The minibinder covered a largely hydrophobic face of the target, a MoaD/ThiS family protein from Actinomycetota, taking in part of its sheet, the neighbouring loops and its C-terminal tail. All structures and binding effects described here were computed, and none was measured.

Target sequence: MMAGRCFVAVTVRMFAALREAAGETETQVPAGSVAEVLAEVRRRYGEPFTSRLALASVLVDGNTVDHDADTPVEDGAEVALLPPFSGGGFALFASSTGWAL

Starting binder: MSEEEMLNLAKSIAQELINKAQEAVKKGIIKEEDYKTEVETYKKNGKWIGVIMFGIPRKAAYEVLKDFPDILDIKIANDDGENVQYMLKVKN

Each mutant was made from the best design at that point, called the parent, and compared with it. All changes were in the binder.

## Mutant 1: K11M/V51W

After K11M/V51W, the binder was predicted to bind more loosely. K11, in the first helix, had rested against target L101, and V51, in strand 2, against target F15. The mutant could not be placed reliably. Tryptophan may have crowded F15, but the effects of the paired changes could not be separated.

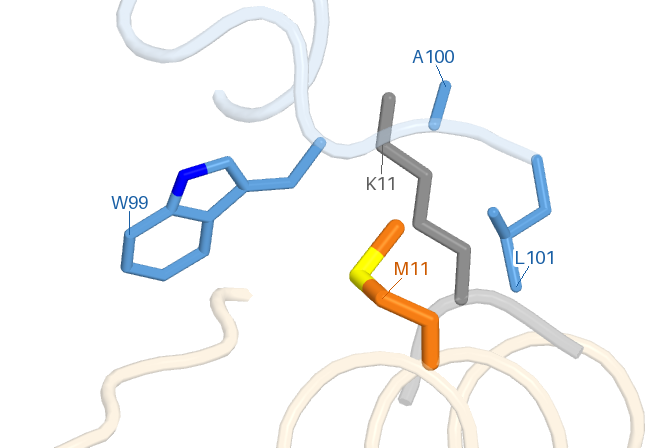
K11M beside target W99, A100 and L101, with the old side chain gray, the new one orange and target residues blue. Each close-up shows one of several predicted models, with close polar atoms joined by dashes; the text counts only contacts that most of the models share.

## Mutant 2: E40L

E40L was flagged in the prediction as probably looser than the parent. E40, in strand 1, had touched target F15 and G98, hydrogen-bonded to the backbone of target A16 and formed a salt bridge with target R19. No dependable pose emerged, but leucine's inability to make either polar interaction was a plausible cause.

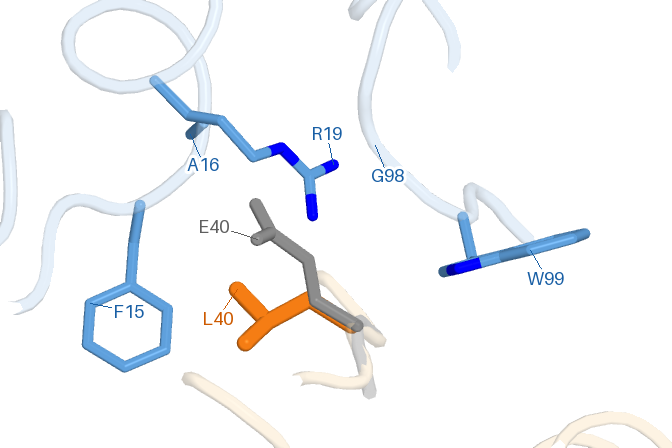
E40L laid onto the parent's pose, near target F15, A16 and R19.

## Mutant 3: E40F

E40F was evaluated for its effect on binding, and the computed call was unfavorable. An aromatic ring could in principle have stacked with target F15, but its placement remained uncertain. As with leucine, a hydrophobic side chain apparently could not replace the carboxylate's bonds to target A16 and R19.

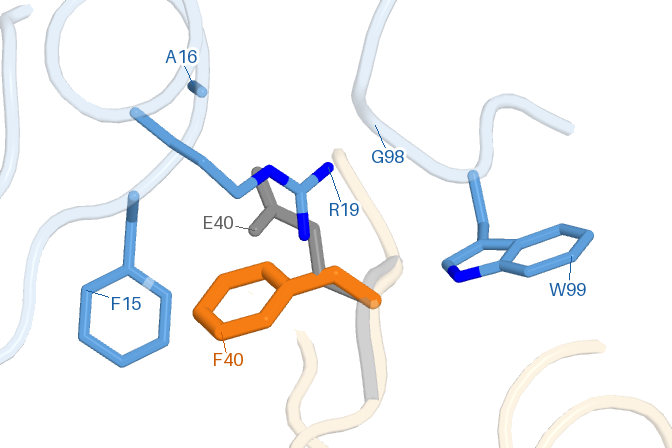
E40F overlaid on the parent's pose, with target F15, A16 and R19.

## Mutant 4: V51F

The predicted affinity conferred by V51F trailed that of the parent. Valine had made a compact contact with target F15, whereas the mutant had no trustworthy pose. Together with the earlier tryptophan mutant, this suggested too little room for a ring at this point on strand 2.

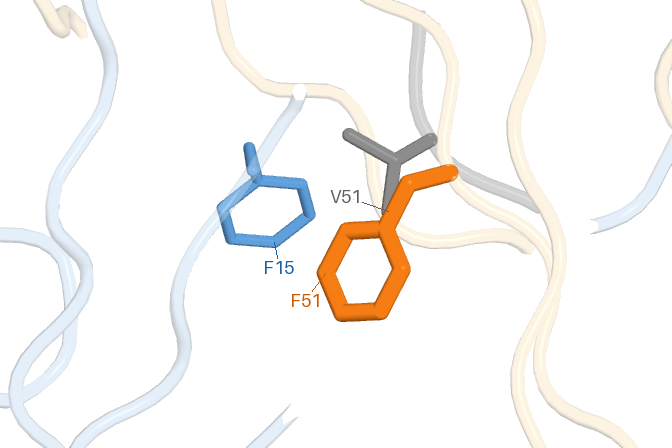
V51F next to target F15.

## Mutant 5: M53W

Owing to M53W, the complex was predicted to weaken. M53, also in strand 2, had lain among target F15, L82 and F85. Flexible methionine can bend to fit such a cluster, and a rigid indole perhaps could not, though the new geometry was unresolved.

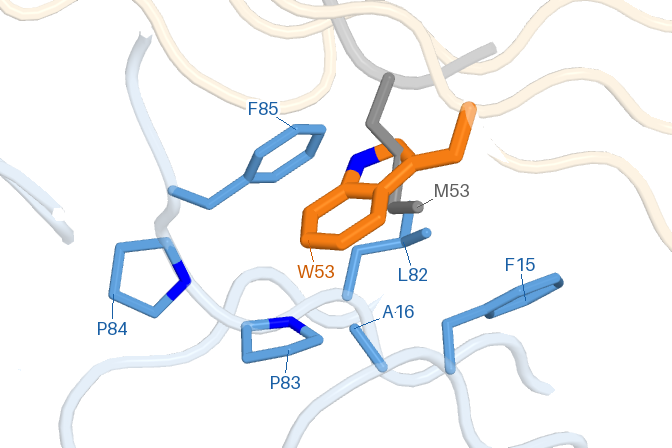
M53W among target F15, L82 and F85.

## Mutant 6: M87S

After M87S, binding was expected to be looser. From strand 4, M87 had reached target F15, A80 and L82. Serine's contacts could not be assigned, but so short and polar a side chain probably left that hydrophobic patch poorly covered.

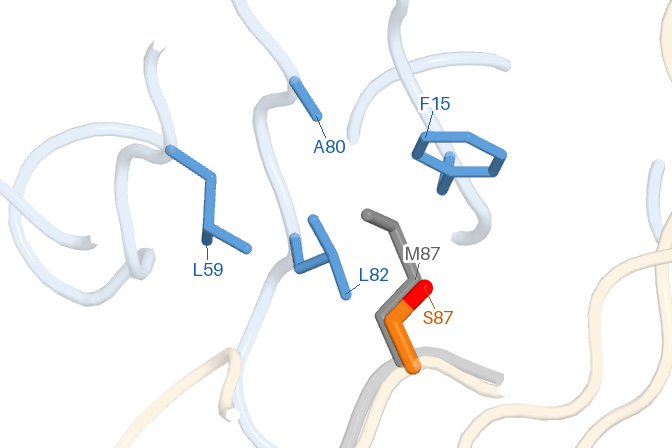
M87S placed on the parent's pose, facing target F15, L59, A80 and L82.

## Mutant 7: Q85V

Q85V was modelled as probably looser than the parent. Binder Q85, in strand 4, had leaned on target F85 and hydrogen-bonded to the backbone of target P83. The mutant gave no clear binding mode. Valine lacks both the reach and the amide for that bond, which may explain the result.

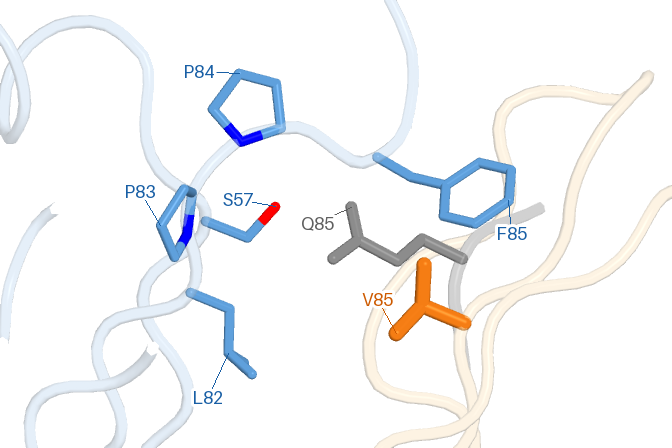
Q85V near target L82, P83 and F85.

## Mutant 8: G55L

G55L was assessed, and the predicted effect on binding was favorable. G55, in strand 2, had only grazed target F85, while leucine packed against the ring. The added hydrophobic burial seemingly outweighed a lost contact between binder M87 and target A80. This mutant became the parent.

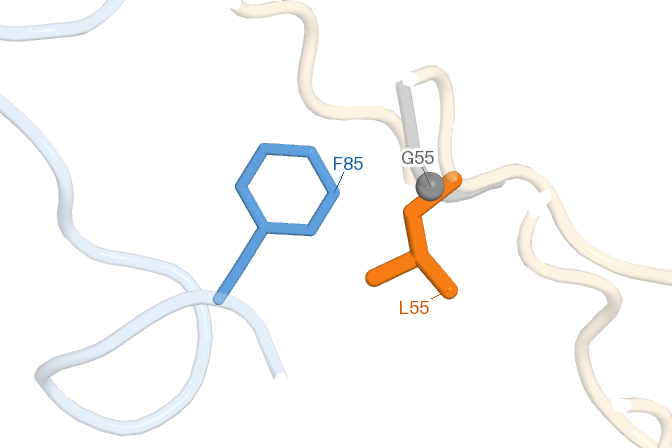
G55L beside target F85.

## Mutant 9: K43N/A77N

The modelled affinity of K43N/A77N fell far behind the parent's. K43, in strand 1, had merely brushed target R13 and E26. A77, in strand 3, had sat against target L59, with its backbone hydrogen-bonded to target S57. A larger polar group beside that leucine was a reasonable suspect, but without a reliable pose or separate mutants, neither change could be blamed.

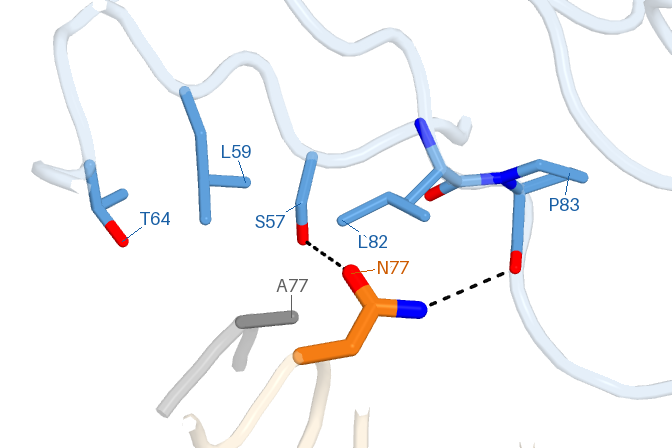
A77N with target S57, L59 and T64.

## Mutant 10: E40R/Y42H

With E40R/Y42H, the complex was predicted to weaken greatly. E40 had paired with target R19, and Y42, further along strand 1, had lain against target R13 and F15. The new arrangement was uncertain. Arginine could have turned attraction to R19 into repulsion, and histidine offered less packing surface than tyrosine, so both may have contributed.

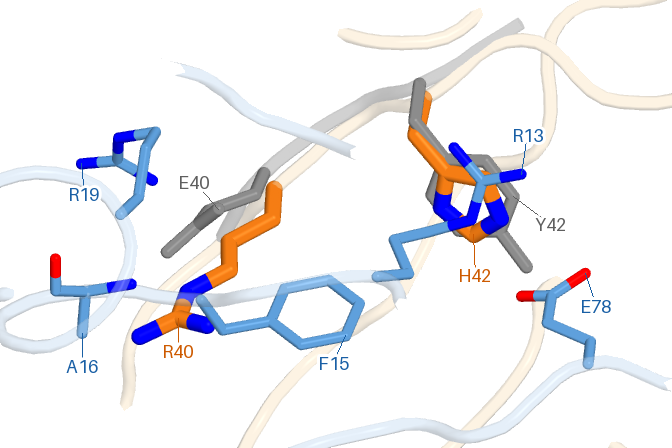
E40R/Y42H laid onto the parent's pose, near target R13, F15, A16 and R19.

## Mutant 11: A77V

After A77V, the binder was expected to hold the target less tightly. Valine kept alanine's contacts with target S57 and L59, and added packing with target L82 and a backbone hydrogen bond to target T64. Elsewhere, however, binder Q85 lost its bond to target P83, binder M87 left target L82, and binder K44 came close to the like-charged target R13. The extra bulk seemed to shift the binder, gaining local contact at the expense of the wider interface.

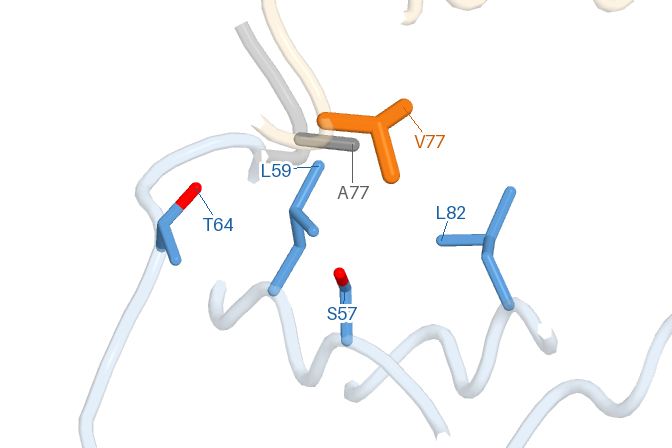
A77V among target S57, L59, T64 and L82.

## Mutant 12: K36V/K75P

K36V/K75P was flagged in the prediction as probably much looser than the parent. K36, in strand 1, had rested on target F85, and K75, in strand 3, on target G62. No convincing complex was obtained. Valine may have fallen short of the ring, and proline, which lacks a backbone NH, may have distorted its strand, but neither was tested alone.

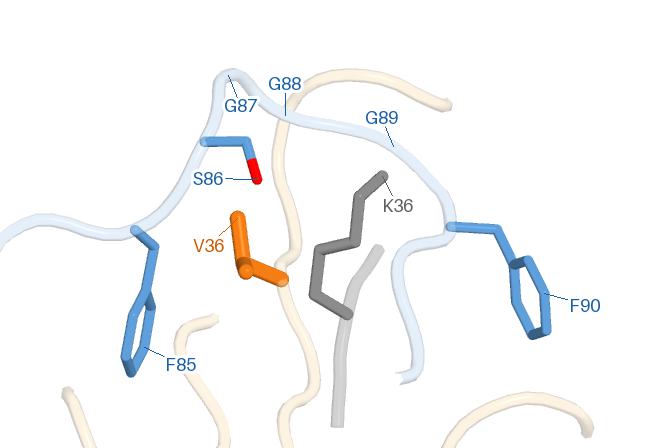
K36V beside the target segment from F85 to F90.

## Mutant 13: M87Y

M87Y was evaluated, and the computed call on binding was favorable. In the parent, methionine had packed only against target L82. Tyrosine kept that contact and extended to target F15, L59 and A80, so its ring presumably covered the hydrophobic sheet more fully. It was carried forward alongside G55L.

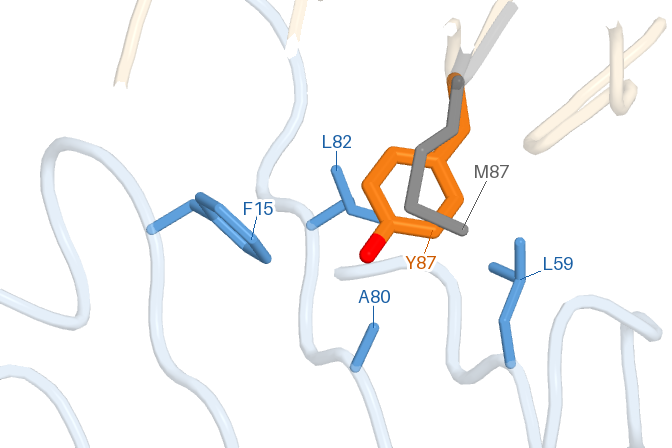
M87Y facing target F15, L59, A80 and L82.

## Mutant 14: L7F

The predicted affinity conferred by L7F roughly equalled the parent's. L7, in the first helix, had no consistent target contact in this parent, whereas phenylalanine met target F93. That residue lay in the possibly mobile tail, where a contact might be worth little. The change was not kept.

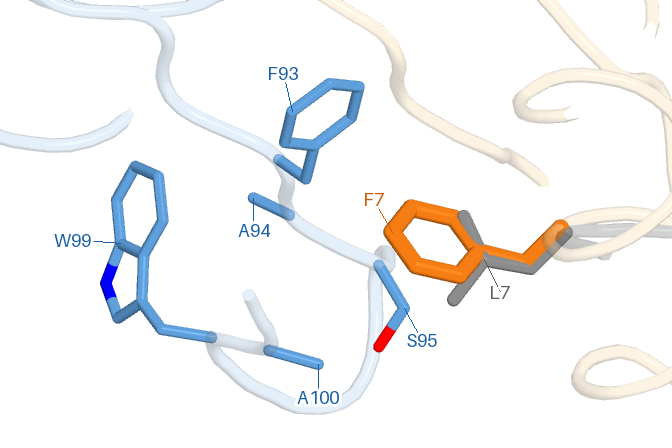
L7F near target F93 and W99.

## Mutant 15: E40Y/Y87E

Owing to E40Y/Y87E, the complex was expected to weaken sharply. The pair removed the carboxylate that had engaged target A16 and R19, and put a charge where binder Y87 had covered target F15, L59, A80 and L82. Either could have been costly, and no firm pose was available to show what happened.

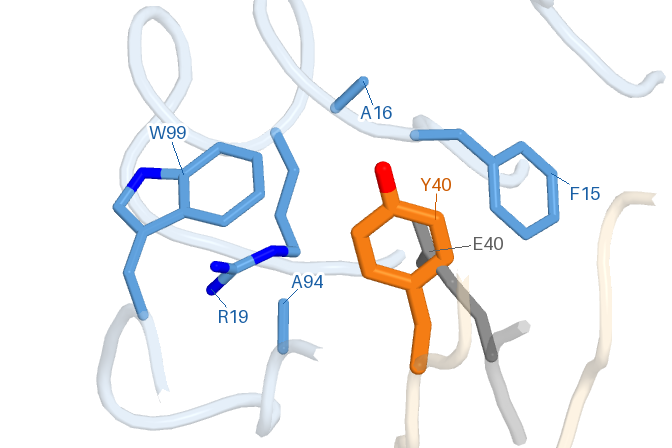
E40Y with target F15, A16 and R19.

## Mutant 16: L55V

After L55V, the binder was predicted to bind far more loosely. Leucine had reached target F85, and the shorter, beta-branched valine may not have spanned the gap. The mutant's placement was unreliable, and the known contacts did not explain so large a drop.

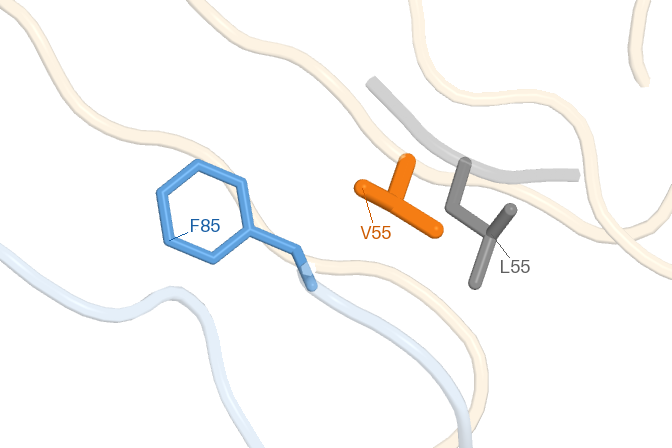
L55V next to target F85.

## Mutant 17: K75N/Y87L

K75N/Y87L was modelled as probably tighter than the parent. Asparagine kept lysine's contact with target G62. Leucine retained target F15 and L82 but gave up L59 and A80. Meanwhile, binder Q85 gained packing with target L82, and binder E40 lost its contact with target F15. These exchanges did not clearly explain the gain, and neither change could be credited alone. Both were kept.

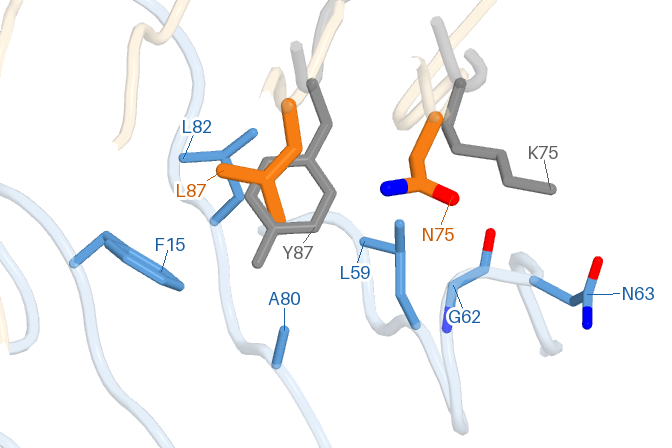
K75N/Y87L with target F15, L59, G62 and L82.

## What the predictions favored

The best design was G55L/K75N/M87L relative to the start, and it was predicted to bind far better than the starting binder.

Final binder: MSEEEMLNLAKSIAQELINKAQEAVKKGIIKEEDYKTEVETYKKNGKWIGVIMFLIPRKAAYEVLKDFPDILDINIANDDGENVQYLLKVKN

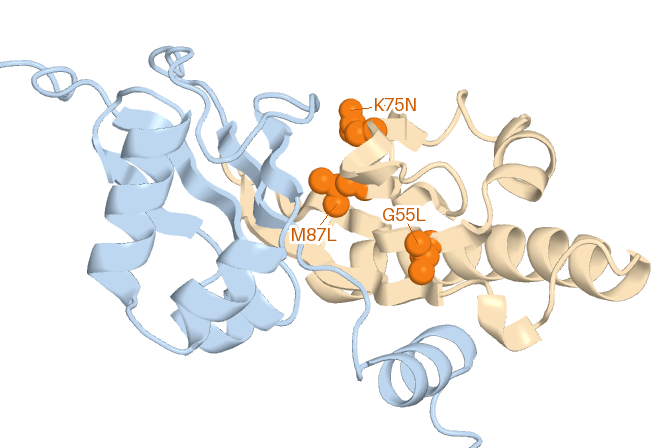
The final complex, with the target pale blue, the binder pale orange and side chains that differ from the start as orange spheres.

The predictions favored a well-fitted hydrophobic centre over target F15, L82 and F85. On the binder, that meant compact V51, flexible M53, leucine at 55, and a substantial packing residue at 87, either tyrosine or, in company with N75, leucine. Binder Y42 added cover for target F15, as did binder K36 and E38 for target F85.

Around that centre, they favored specific polar partners: binder E40 for target R19 and the A16 backbone, and binder Q85 for the target P83 backbone. Small A77 suited the spot where the binder's backbone bonded to target S57. Binder K44 and K89 also formed salt bridges with target E78, although no mutant tested them.

They disfavored bulky aromatics at binder positions 51 and 53, shorter side chains at 55, larger ones at 77, serine and probably a negative charge at 87, and giving up the polar bonds at 40 or 85 for hydrophobic surface.